Student: The target is a putative bacterial ferredoxin-dependent glutamate synthase, possibly just one domain of it.

Its sequence is: MVGERFAVRNSGAHAVVEGVGDHGCEYMTGGRVVILGRTGRNFAAGMSGGVAYVYDPDGELPANLNSEMVELETLDEDDADWLHGTIQVHVDATDSAVGQRILSDWSGQQRHFVKVMPRDYKRVLQAIALAERDGVDVDKAIMAAAHG

The starting minibinder is: RTLTIEFTGVDPDGDPLSVTTEEFDVDSEEEAAERFDAVINDQFDVSDDDEVIISQIGDNEFYILDSDGNRYRVRITLN

Structure prediction before any mutation:
């Protein structure tokens, strides 16, 4: 399995791995990580930004999750589209058996993905969206949401 | 300990790119991971380009698609 030391854990890269050990996505601040397999314990501890997508057909992730800073969500259409394309790149590069299986029934398999979303990050994203809709200074909205 | 990072790759037309190798003296696996992440961020400018995709299969091997369409195999050795 993939060691936790080499998983993407910091800034802007998108990463696809087929499983992680304990402390996956620990202290993650940005980027998108796709996990096509099992996680270890204490997943997402200290995760303040970025998004993780976990393939969890057996429903095991909630028991492994550190829920102090993150919440679990279902995929929206943009998530599903991005995941489909990103998993395809992974399959093309690696001949991943699990990736091929998922993509062979994408409409059925996408429901098994869980989005791991940091609460503070989501609040900032929501503040940005509202500020843009209302024509308000986005930087001020971000600062207000960060202090709230 | 010595962290060795070897890049081999092809451009979008399938023509080979130069093989490059970087080596670092590190004291731990944690330092090796931090150094590896720094090398990838610098080499591929990942903070400015959300089209960079890193695929990992196994502990020591990565495939990277960069924003120009170049494809790399990256192999890590920690001696």
């Amino acid at each position: 399995m993939v060691g936790e030391r080499f998983a993407v854990r910091n800034s802007g890269a998108h990463a696809v791995v087929e499983g992680v050990g304990d402390h996956g996505c620990e202290y993650m601040t940005g980027g998108r990580v796709v996990i096509l397999g099992r996680t270890g314990r204490n997943f997402a501890a200290g995760m303040s930004g970025g998004v993780a997508y976990v393939y969890d057909p057996d429903g095991e992730l909630p028991a492994n999750l550190n829920s102090e800073m993150v919440e679990l969500e279902t995929l929206d259409e943009d998530d599903a589209d991005w995941l489909h394309g990103t998993i395809q790149v992974h399959v093309d590069a690696t001949d991943s058996a699990v990736g091929q299986r998922i993509l062979s029934d994408w409409s059925g398999q996408q429901r098994h993905f869980v989005k791991v979303m940091p609460r503070d990050y989501k609040r900032v994203l929501q503040a940005i969206a509202l500020a843009e809709r209302d024509g308000v200074d986005v930087d001020k909205a971000i600062m207000a949401a960060a202090h709230g | 300990r010595t962290l060795t990072i070897e890049f081999t790759g092809v451009d979008p037309d399938g023509d080979p790119l130069s093989v490059t190798t970087e080596e670092f003296d590190v004291d731990s696996e944690e330092e090796a991971a931090e150094r590896f992440d720094a090398v990838i961020n610098d080499q591929f400018d990942v903070s400015d380009d959300d089209e960079v995709i890193i695929s990992q299969i196994g502990d020591n091997e990565f495939y990277i698609l960069d924003s120009d369409g170049n494809r790399y195999r990256v192999r890590i050795t920690l001696n």

Where do they meet?

Tutor: The binder's third strand pairs with the target strand spanning H14 to V17, between a target helix bearing H90 and loop residues such as F6. All structures and outcomes here are computed predictions, untested by experiment.

Student: Taking the starting binder as the baseline, is N41->M with L65->F a gain, a loss or neutral?

Tutor: A predicted loss. Binder N41, in the first helix, grazes target S11, while L65, in the fourth strand, rests against target V89. With both enlarged, the binder has no reliable placement.

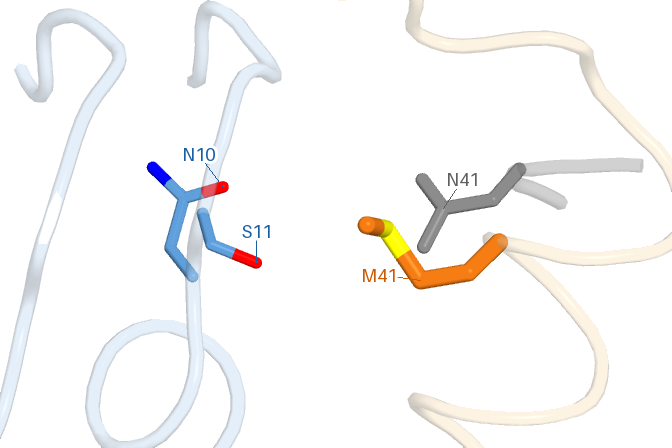
N41->M near target N10 and S11, with the old side chain gray, the new one orange and target residues blue. In every panel, a dashed line is a polar contact in that particular model; some don't hold up in repeat predictions, and the text doesn't count them.

Student: Would E30->A with D59->A hurt binding?

Tutor: Yes, it's predicted to hurt. Helix residue E30 only brushes target R9, and loop residue D59 the target's first residues. Removing these acids leaves the docking uncertain, which such faint contacts don't explain.

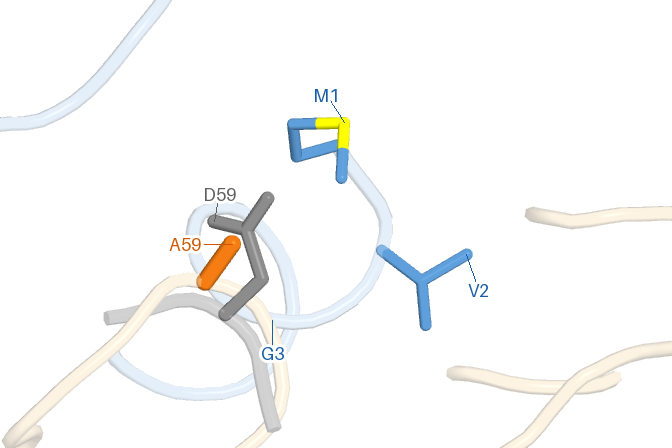
D59->A beside target M1, V2 and G3.

Student: Should E34->N with D37->P count as a downgrade?

Tutor: Yes, a predicted downgrade. Binder E34 lies against target R9, and D37 skims target N10. No dependable arrangement remains, perhaps because proline disrupts their helix.

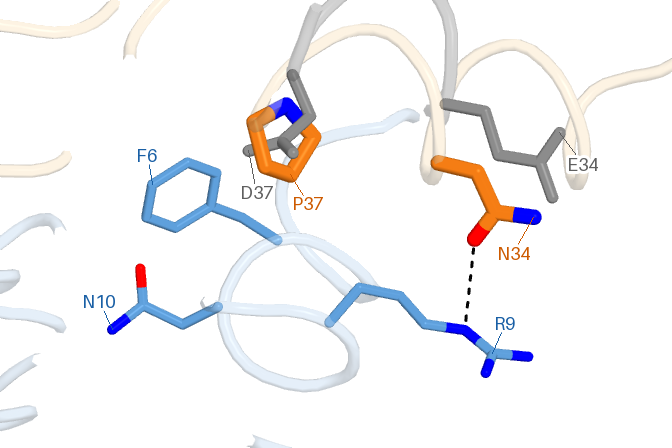
D37->P and E34->N near target F6, R9 and N10.

Student: Is E34->R with L65->F an upgrade or a downgrade?

Tutor: A downgrade in the model, with the binding position unresolved. Arginine could repel target R9, but the leucine against target V89 is replaced too.

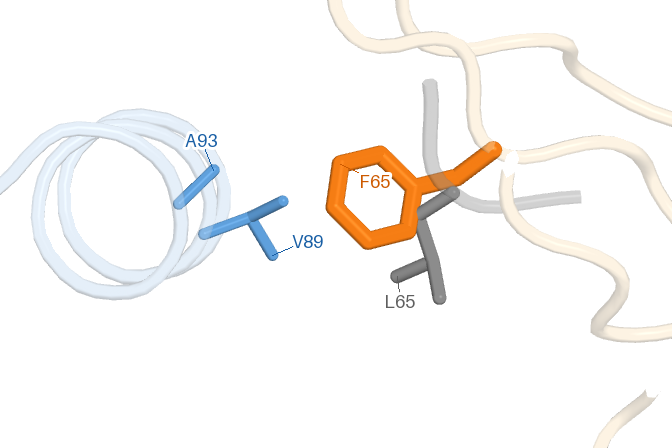
L65->F beside target V89 and A93.

Student: Does the Y63->L, I76->M mutant hold on as well as the baseline?

Tutor: No, it's expected to hold less well. These binder strand residues cover target A93 and F6, respectively. Reshaping both may loosen the fit, and the docking becomes doubtful.

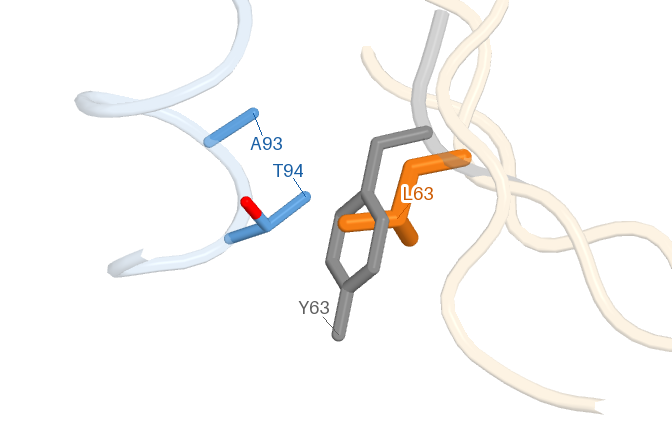
Y63->L near target A93 and T94.

Student: How would you label F36->Y with L65->F?

Tutor: A computed loss, without a trustworthy placement. Binder F36 leans on target F6, where an added hydroxyl may be unwelcome. L65->F recurs in losing mutants, but is never tried alone.

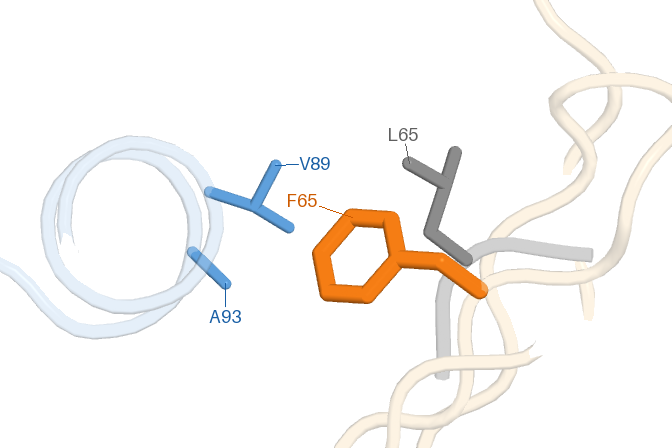
L65->F next to target V89 and A93.

Student: Would I57->A with I76->E hurt?

Tutor: No, likely no real effect. Alanine still touches target T94 from the third strand. The binder shifts, and both position 76 and F36 leave target F6, so those contacts seem dispensable here.

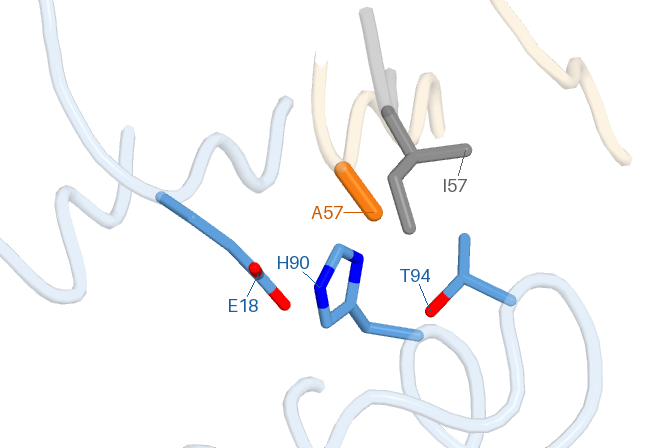
I57->A near target E18, H90 and T94.

Student: Is D37->N with I40->L a step down?

Tutor: No, a predicted upgrade, and the new baseline. Previously, D37 barely reached target N10 and I40 had no lasting contact. Now both helix positions press on target F6, as does binder I54, while I76 lets go. An uncharged amide and a differently branched side chain plausibly cover that ring better.

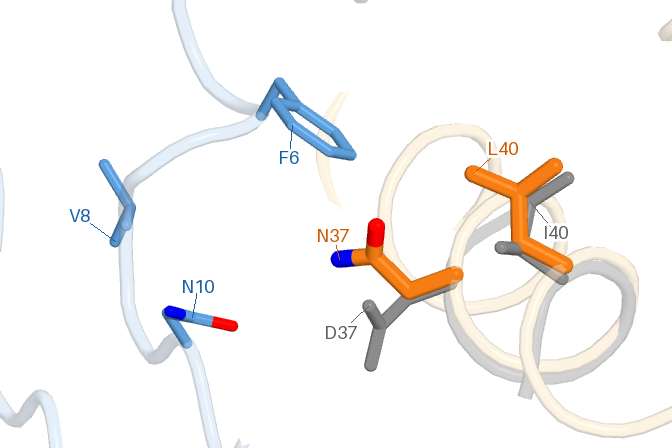
D37->N and I40->L by target F6, V8 and N10.

Student: Upgrade or downgrade for D50->S with D59->P?

Tutor: A modelled downgrade. Binder loop position 50 trades packing against target H14 for a backbone hydrogen bond. Proline lacks an amide hydrogen, and D59's backbone bond with target G3 disappears. Binder I53 also leaves target T86, although E30 gains a salt bridge to target R5.

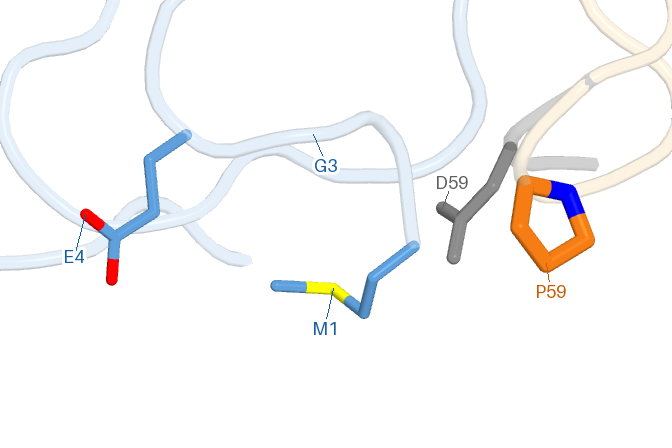
D59->P near target M1, G3 and E4.

Student: With S55->K and Q56->I, does it hold on as well?

Tutor: No, far less well by prediction, and no credible docking emerges. In the baseline's third strand, S55 hydrogen-bonds to target H90, while Q56 bonds to the backbones of target G3 and V16 and touches V17. Lysine probably crowds H90, and isoleucine has no side-chain group for hydrogen bonding.

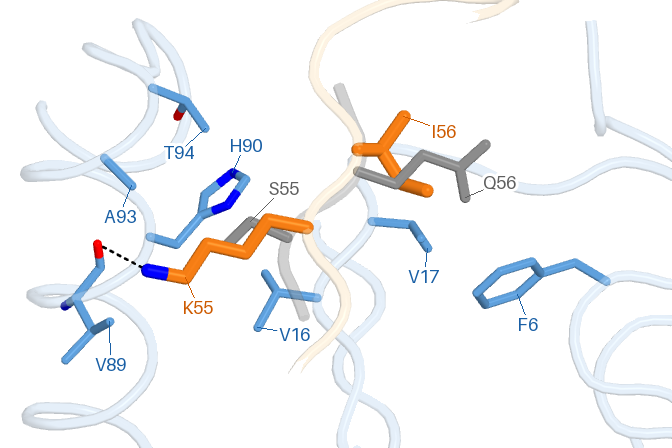
Q56->I and S55->K near target V16, V17 and H90.

Student: Gain, loss or neutral for S47->T with D50->S?

Tutor: A predicted loss. Binder loop residue 47 gives up a hydrogen bond to target S11 and merely brushes G12. S50 again swaps packing on target H14 for a backbone bond, and I53 again leaves target T86. Either change could be responsible.

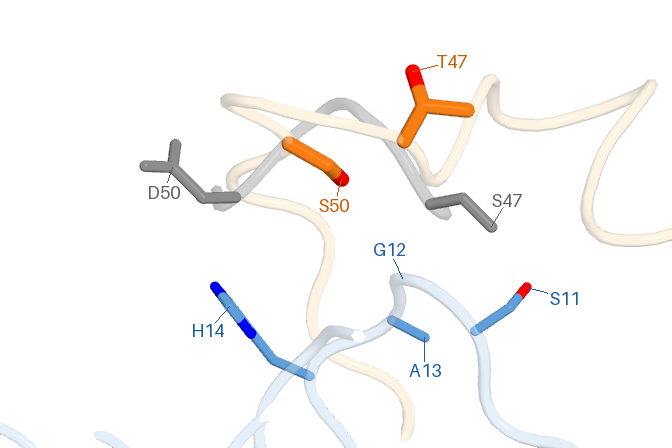
S47->T and D50->S beside target S11, G12, A13 and H14.

Student: Would I57->V with D59->R weaken the grip?

Tutor: Yes, the model says so. Valine keeps touching target T94, and arginine forms a salt bridge with target E4. But the backbone bond to target G3 and I53's contact with target T86 vanish, which may outweigh the charge pairing.

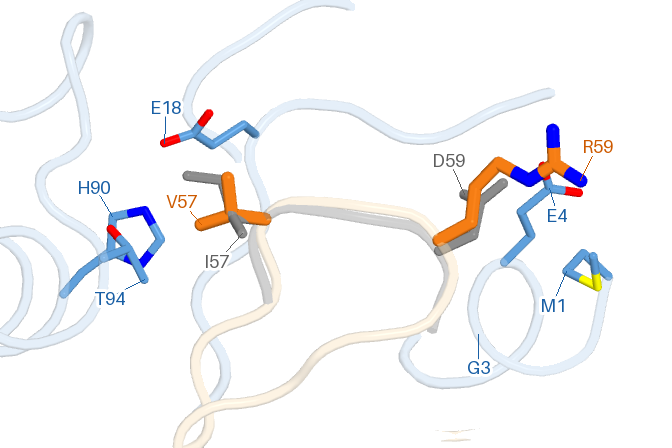
D59->R and I57->V near target M1, G3, E4 and T94.

Student: Should I consider L65->Y with L78->V a downgrade?

Tutor: No, a computed upgrade that becomes the baseline. Where leucine met target V89, tyrosine lies against target A93 and hydrogen-bonds to the backbone of D92. Binder R71 gains a bond to A93's backbone, while position 78 loses its faint touch on target V2. Tyrosine's hydroxyl may offer what phenylalanine couldn't, though the accompanying changes differ.

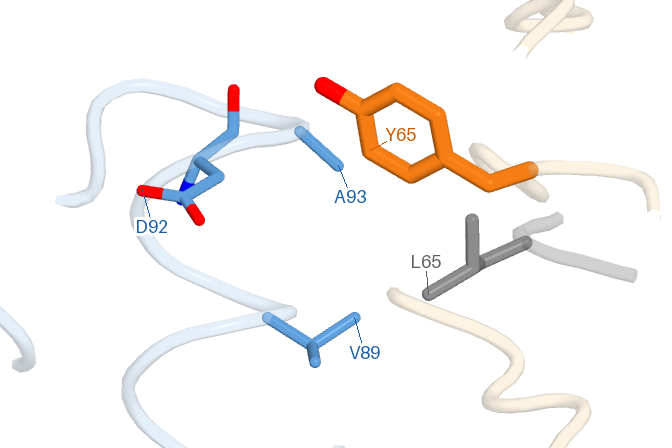
L65->Y beside target V89, D92 and A93.

Student: Which way does E34->Y with R71->T go?

Tutor: Down, in the prediction. Position 34 loses only a glancing contact with target R9. In the fifth strand, threonine seems too short to replace arginine's bond to target A93. Binder Y65 also loses its hold on target D92 and A93, suggesting that R71 supports it.

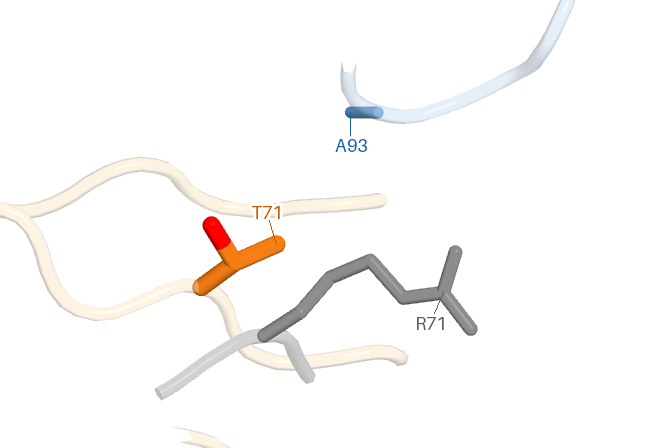
R71->T near target A93.

Student: Does A33->N with S47->T hold on just as well?

Tutor: Yes, and it's predicted to be even better, so both changes join the baseline. Helix position 33 stops grazing target V2, and position 47 rests on target G12 before and after. Binder Q56 gains contact with V2, while D59 rearranges its bond to target G3 and escapes the like charge of E4. That relief may help, but neither change is isolated, and S47->T appeared in an earlier loser.

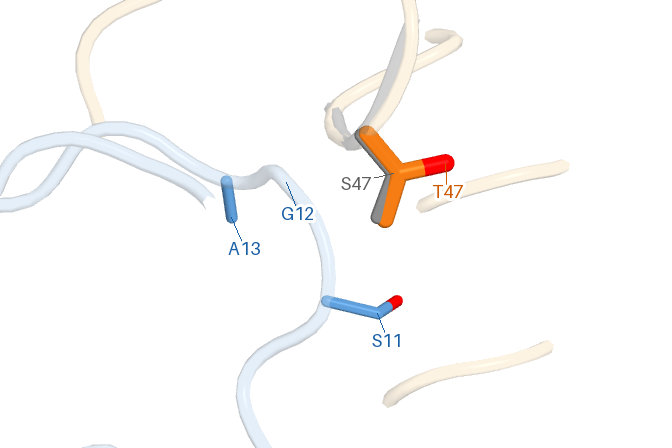
S47->T near target S11, G12 and A13.

Student: What label does D49->S with I53->M get?

Tutor: A large predicted loss, leaving the placement unreliable. Binder loop residue D49 hardly reaches target H14, but I53 nestles among target H14, T86 and V89. Flexible methionine may fill that niche less well than branched isoleucine, though D49->S could contribute.

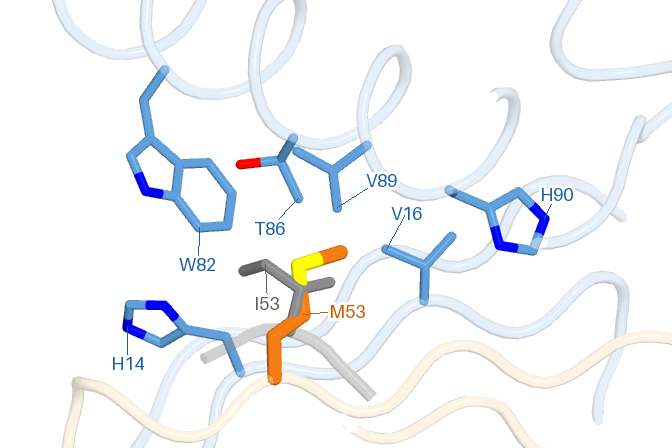
I53->M among target H14, V16, W82, T86, V89 and H90.

Student: Would T2->I with D50->S hurt?

Tutor: Yes, it's expected to. Binder position 2 stays off the interface, while D50's hydrogen bond to target H14 gives way to a backbone one. The binder shifts, gaining contacts with target F6 and E18 but losing I53's with H14 and T47's with G12. Every D50->S mutant fares worse, which implicates that change without isolating it.

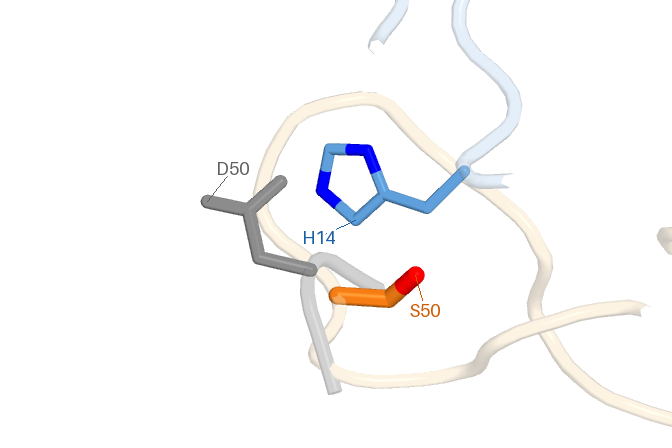
D50->S beside target H14.

Student: Which design is best overall?

Tutor: The one carrying A33->N, D37->N, I40->L, S47->T, L65->Y and L78->V. Its predicted binding is far better than the start's, and its interface is modelled with confidence.

Its sequence is: RTLTIEFTGVDPDGDPLSVTTEEFDVDSEEEANERFNAVLNDQFDVTDDDEVIISQIGDNEFYIYDSDGNRYRVRITVN

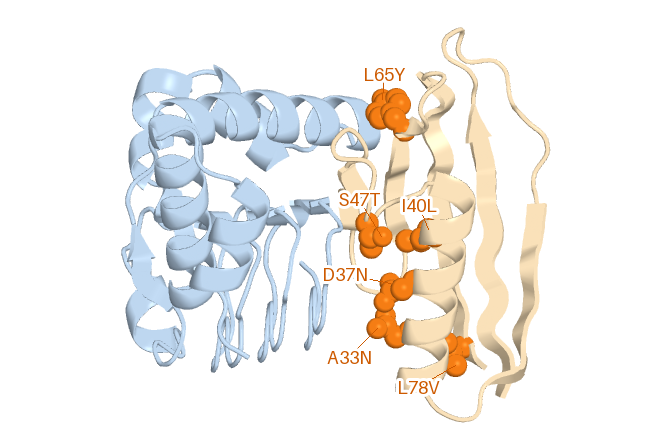
The final complex, with the target pale blue, the binder pale orange and side chains that differ from the start as orange spheres.

Student: So what does this target want from a binder?

Tutor: The predictions favor a strand whose backbone pairs with target H14 and V16, here through binder I54 and Q56. Along it, they favor branched, hydrophobic I53 against target T86 and V89, small, polar S55 at H90, and glutamine at 56. Position 57 appears to tolerate a smaller side chain.

In the binder's loops, they favor aspartates at 50 and 59, bonding to target H14 and G3. At the target helix, they favor aromatic Y63 on T94, with Y65 and R71 as long hydrogen-bond donors reaching the backbone of D92 and A93. Covering target F6 accompanies one gain, but is not a steady feature of the final interface.

The predictions argue against bulk at 55, methionine at 53, serine at 50, phenylalanine at 65, a short residue at 71 and proline at 37 or 59. Since every change comes paired with another, these preferences remain inferences.